The target was the SH3 domain of human SH3 domain-binding protein 4.

Target sequence: SSLKFGKLLKTVVRQNKNHYLLEYKKGDGIALLSEERVRLRGQLWTKEWYIGYYQGRVGLVHTKNVLVVGR

Starting minibinder sequence: LSFAAPLIVALFNFHLKLMIDQKLIKNFSISVLPGGRIEVSFEPESEDKEILKDIKENINILKKAVEKMDYILERKGNTLYIRPISQ

Folding the sequences together gives this model.
């Protein structure tokens, strides 16, 4: 297994619902399912995203909000 | 070993729903089989060249993701076969 983990660098809480985007707490760990920076056709998501697994949920996390462990 | 299958199902459910929102595919289904094997079928939104290219790129992202969990993804047409590397 080469699954990687990261440390969350910021707390993100969202008022506008978007069930694809993760909400998380600074200092928590997150599993990174895809480090390919996801760019979505037809969406306004122009920022680079990882696909992560956090507190039982799969979703998108900003690459700049994650320190990948072991780098 | 097989504990990774629920995570893989969650990943595919997430990503394939996203592909529906992007108008790349119309629908999909996920079947969990014995031995940790997973089959995914989907219907492309159309046969447009750009759509088919974008589908291929998204499936490659999923392929790399399951490989990190020691799974293999093989595509045959509009069906994906995902299984543990040890099978």
């Amino acid at each position: 297994s080469s699954l990687k983990f990261g440390k969350l660098l910021k707390t993100v809480v969202r008022q506008n619902k978007n069930h694809y985007l993760l909400e998380y707490k600074k200092g928590d760990g997150i599993a990174l399912l895809s480090e390919e920076r996801v760019r979505l056709r037809g969406q306004l998501w122009t920022k680079e995203w990882y696909i992560g697994y956090y507190q039982g949920r799969v979703g998108l996390v900003h690459t700049k909000n994650v320190l990948v462990v072991g780098r | 070993l097989s504990f990774a299958a629920p995570l893989i199902v969650a990943l595919f459910n997430f990503h394939l729903k996203l592909m529906i929102d992007q108008k790349l595919i119309k629908n999909f289904s996920i079947s969990v089989l014995p031995g940790g094997r997973i089959e995914v079928s989907f219907e492309p939104e159309s046969e447009d060249k750009e759509i088919l290219k974008d589908i291929k790129e998204n499936i490659n992202i999923l392929k790399k993701a399951v490989e990190k969990m020691d799974y293999i993804l093989e595509r045959k047409g509009n069906t994906l076969y995902i299984r543990p590397i040890s099978q």

All structures and binding outcomes described here were computed, and none was tested by experiment.

The first variant, L7F/L24W/K64Y, was predicted to bind much more weakly than the starting design. In that parent, binder L7 lay against target L33 and Y53, binder L24 grazed target R41, and binder K64 formed a salt bridge with target E36. The variant could not be placed reliably on the target. Added bulk or the lost charge may have contributed, but no single replacement could be blamed.

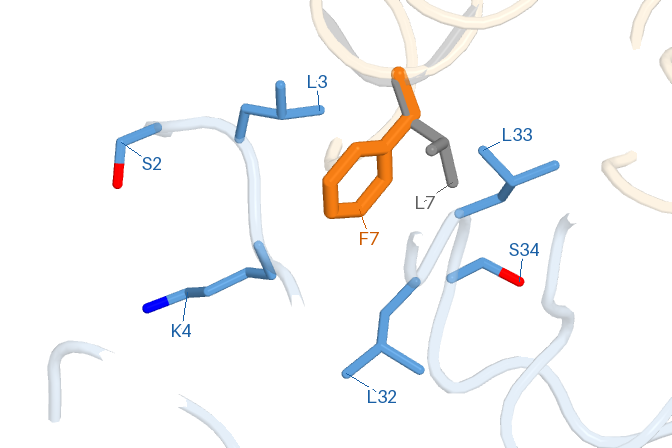
L7F near target L3, L33 and S34, with the old binder overlaid on the new pose, the old side chain in gray, the new one in orange and target residues in blue. In every panel, a dashed line is a polar contact in that particular model; a bond that most other predictions lack is treated as absent in the text.

L18W was predicted to be harmless but no improvement, and was not kept. Binder L18, in helix 1, rested on target Y20, while tryptophan also reached target L40, Q43, W45 and T46. Helix 2 meanwhile lost contacts with target E35 and E36, which may have offset the wider coverage.

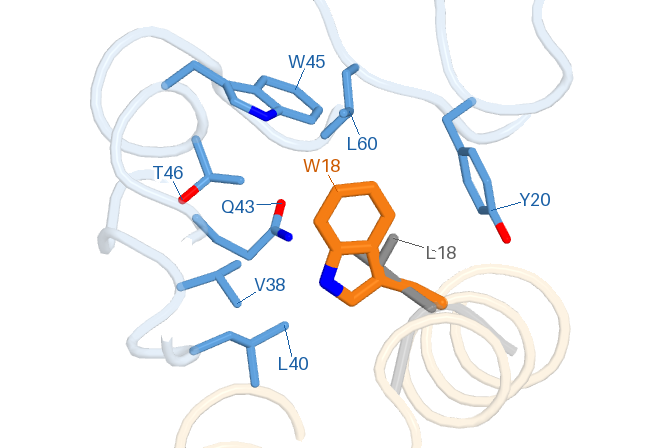
L18W among target Y20, L40, Q43, W45 and T46.

L11W/I51E/K68Y was predicted to be very harmful. In the parent, binder L11 sat against target L33 and I51, binder K68 paired with target E35, and the binder's own I51 made no consistent contact. No dependable model of the complex emerged. Tryptophan may have been too large for the leucine's hydrophobic site, although its effect was not isolated.

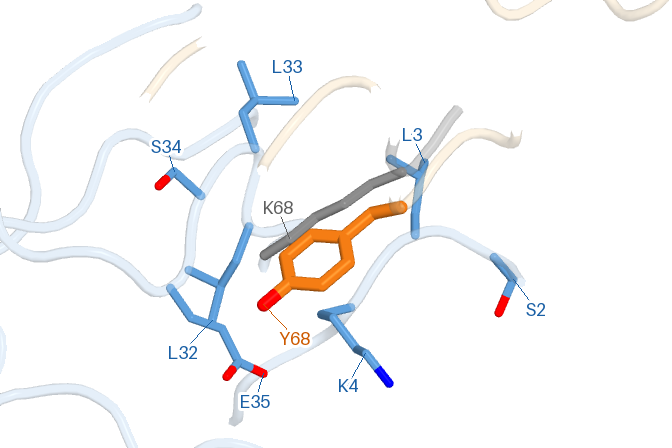
K68Y near target S2, L3, L33 and E35.

Predicted binding was essentially unchanged by K17P/L18I/L52K, so the parent was retained. Isoleucine at binder position 18 preserved the packing against target Y20, whereas proline at 17 gave up a backbone hydrogen bond to that tyrosine, suggesting that this bond was dispensable. Binder position 52 had no lasting target contact in either form.

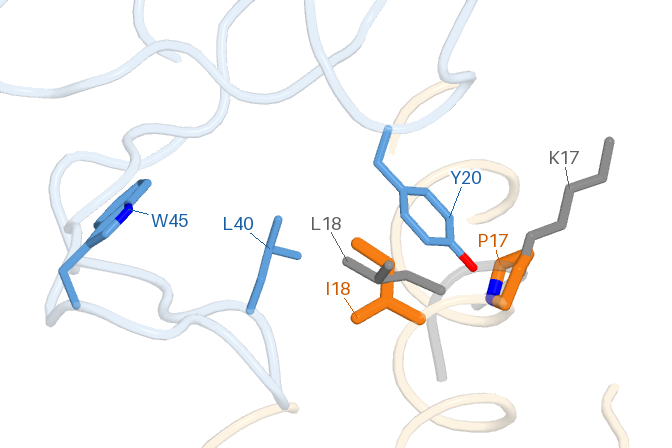
L18I and K17P with target Y20, L40 and W45.

K68H alone was predicted to weaken binding. Binder K68, in helix 2, had formed backbone hydrogen bonds with target S1 and S2 and a salt bridge with target E35. Histidine only brushed target S1 to L3. The shorter, mostly uncharged side chain apparently held this edge of the site less well, despite new contacts elsewhere.

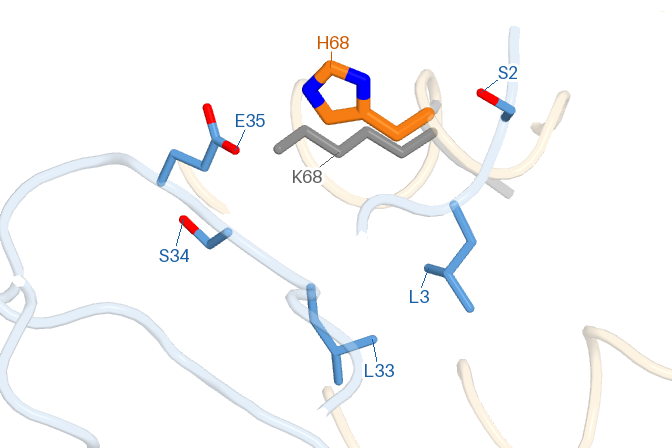
K68H beside target S2, L3, S34 and E35.

A10R/K17D was predicted to bind more tightly and became the parent. Binder A10 had scarcely reached target V58, whereas the long arginine hydrogen-bonded to the backbone of target G56. Binder D17 kept the backbone hydrogen bond to target Y20 and added one through its side chain, while binder D21 lost its own bond to that tyrosine. Either replacement, or both, could have produced the gain.

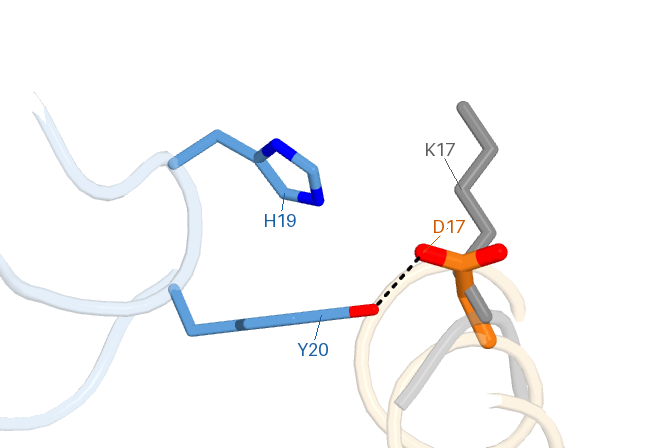
K17D next to target H19 and Y20.

P6A/I72V/E74I was predicted to be neutral and was not carried forward. None of these binder positions, one in helix 1 and two in strand 3, engaged the target consistently before or after replacement.

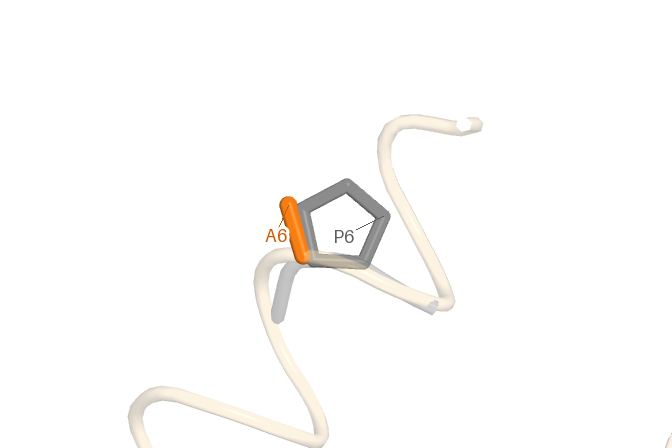
P6A, with no target residue near enough to be drawn.

With E47L/K49E, predicted binding stayed level and the parent stood. Both binder positions remained outside the interface. Binder R10 exchanged its hydrogen bond to target G56 for one to target Y53, and binder D17 lost its side-chain bond to target Y20, so the exact arrangement of these bonds seemed to matter little.

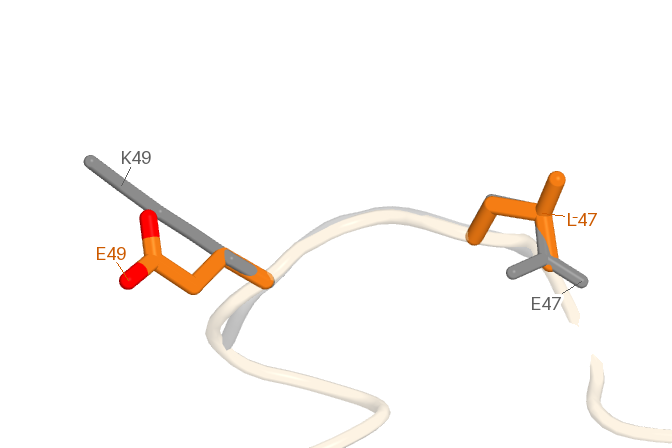
E47L and K49E, with no target residue in drawing range.

P6A/S41T/N78D was predicted to be slightly helpful and was adopted as the parent. The replacements lay in helix 1, strand 2 and a loop, and none made a stable target contact. Elsewhere, hydrogen bonds appeared from binder R10 to target Y53 and from the backbone of binder E67 to target S1, while one between binder K68 and target S2 disappeared. The contacts did not clearly explain the small gain.

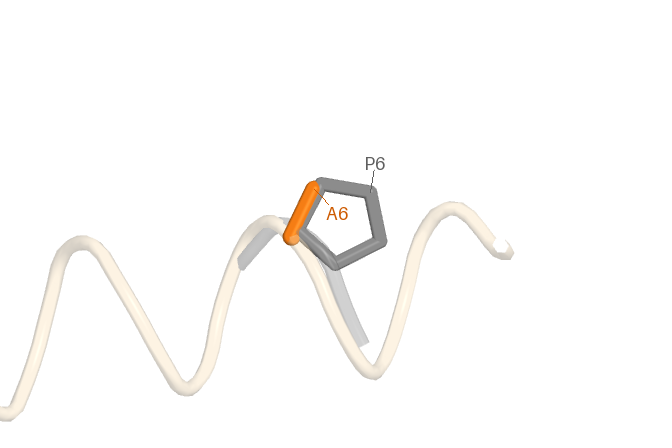
P6A, shown without target residues because none lay nearby.

D70L made no appreciable difference to predicted binding and was set aside. Binder D70, in a loop, had hydrogen-bonded to target S1, and leucine made no persistent contact. That bond to the end of the target chain probably contributed little, or was offset by new packing of binder K68 against target S2 and L3.

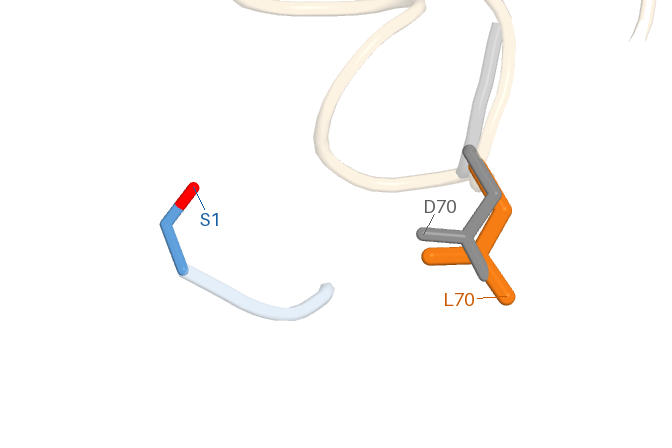
D70L with target S1.

The D21I variant was predicted to bind more weakly. Isoleucine still lay against target Y20, but the backbone hydrogen bond from binder position 21 to target R41 was gone. One helical turn away, binder D17 also lost its hydrogen bonds to target Y20. Aspartate may have supported a polar arrangement around the tyrosine and arginine that a branched hydrophobic side chain could not maintain.

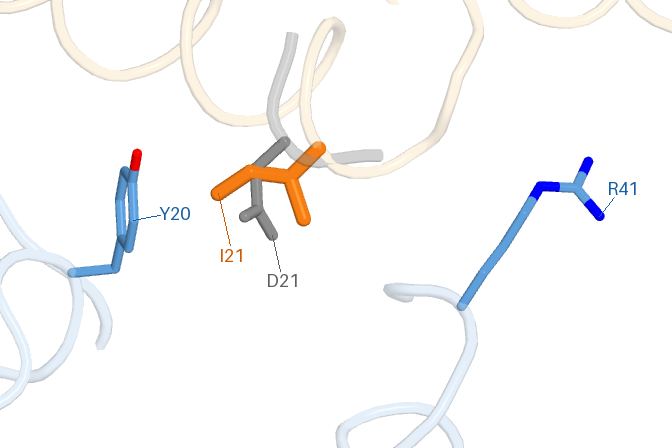
D21I with target Y20 and R41.

F3P/E67A/S86N was predicted to be harmless, without displacing the parent. Binder F3 lost a glancing contact with target Y53, binder position 67 lost its backbone hydrogen bond to target S1, and position 86 stayed off the interface. These contacts were apparently minor, or were balanced by gains such as a salt bridge between binder E50 and target R41.

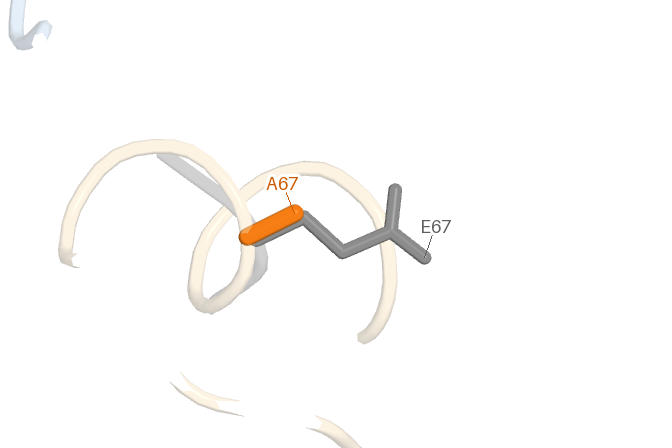
E67A, with no target residue close enough to show.

M69Y was predicted to bind much more tightly, and this variant became the parent. At the end of helix 2, binder M69 had packed against target L3. Tyrosine instead rested on target S2 and hydrogen-bonded to the backbone of target L33. Contacts along helix 1 shifted too: binder L7 moved from target L33 and Y53 to L3, binder L11 gained target S34, and binder H15 gained target I51. A rigid ring carrying a hydroxyl can both pack and satisfy an exposed backbone group, which plausibly seated the binder better.

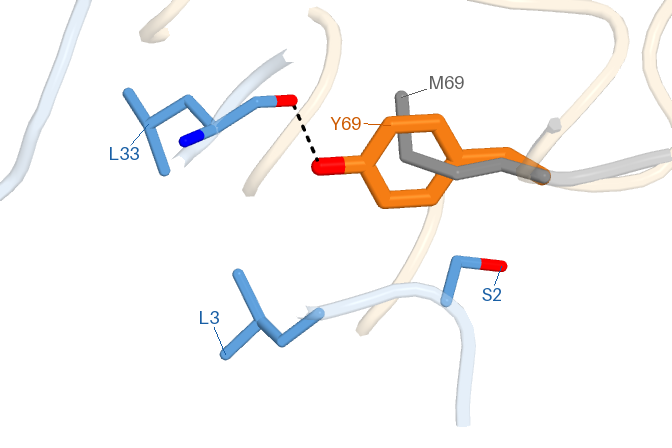
M69Y with target S2, L3 and L33, the old binder superimposed on the new pose.

A large loss of predicted binding followed E50D/D54E/Y69M, which was rejected. Binder position 50 had no regular target contact in either form, and E54 preserved the salt bridge of D54 with target R41. Methionine at binder position 69 lost the hydrogen bond to target L33 and returned to target L3, while binder L7 returned to target L33 and Y53. Because this mirrored the isolated M69Y result, removing the tyrosine was the likeliest cause.

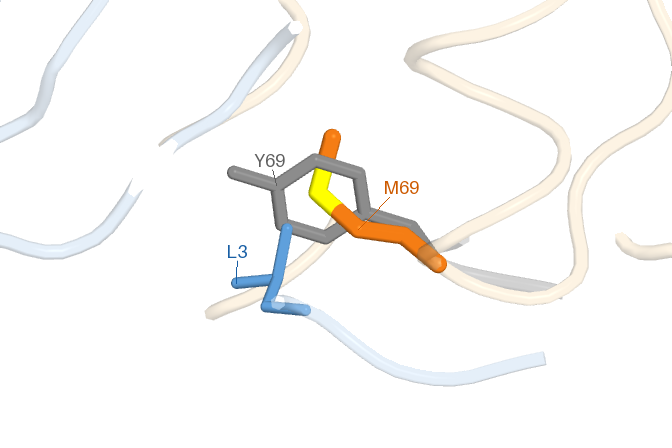
Y69M with target L3, the old binder superimposed on the new pose.

D17E was predicted to be neither helpful nor harmful, and aspartate was retained. Binder D17 had packed against and hydrogen-bonded to target Y20, which the longer glutamate only skimmed. As with K17P, close contact from this position appeared unnecessary.

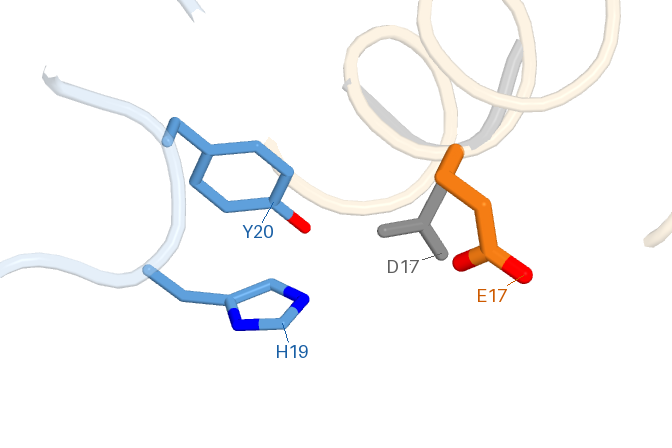
D17E alongside target H19 and Y20.

G36D/K56E left predicted binding about where it was and was not adopted. Neither binder position, in strand 2 and helix 2 respectively, held a target contact before or after, consistent with added negative charge being tolerated away from the interface.

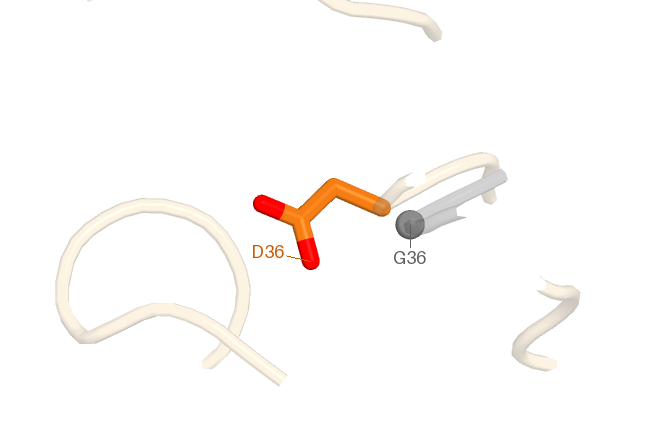
G36D, with no target residue near enough to appear.

The best design carried P6A/A10R/K17D/S41T/M69Y/N78D. Its interface was modelled with confidence, and it was predicted to bind much more tightly than the starting design.

Final sequence: LSFAAALIVRLFNFHLDLMIDQKLIKNFSISVLPGGRIEVTFEPESEDKEILKDIKENINILKKAVEKYDYILERKGDTLYIRPISQ

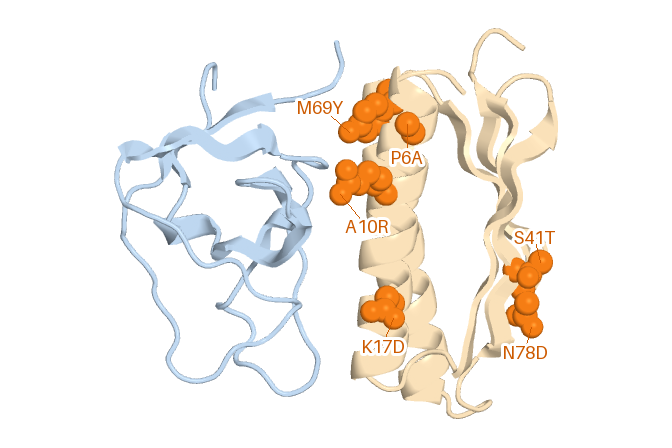
The whole final complex, with the target in pale blue, the binder in pale orange and side chains that differ from the start as orange spheres.

Overall, the predictions favored a binder that laid a hydrophobic face of helix 1 across the target. Binder L11 covered target L33, S34 and I51, binder F14 covered target Y20, I51 and V58 to L60, and binder L18 met target Y20, L40 and L60. Binder F14 was never replaced, so its importance was inferred from contacts alone, while position 18 accepted isoleucine or tryptophan. Around this core, the preferred design placed binder D21 against target Y20, binder Q22 and acidic D54 against target R41, and binder K68 by target S2. The clearest preference was for tyrosine at binder position 69, hydrogen-bonded to the backbone of target L33. Binder R10 and D17 helped as a pair, although position 17 was tolerant, and replacements outside the interface mattered little. The predictions argued against isoleucine at binder position 21, histidine at 68, a return to methionine at 69, and the combinations that put bulky aromatics at 7, 24 and 64 or, alongside binder I51E, at 11 and 68.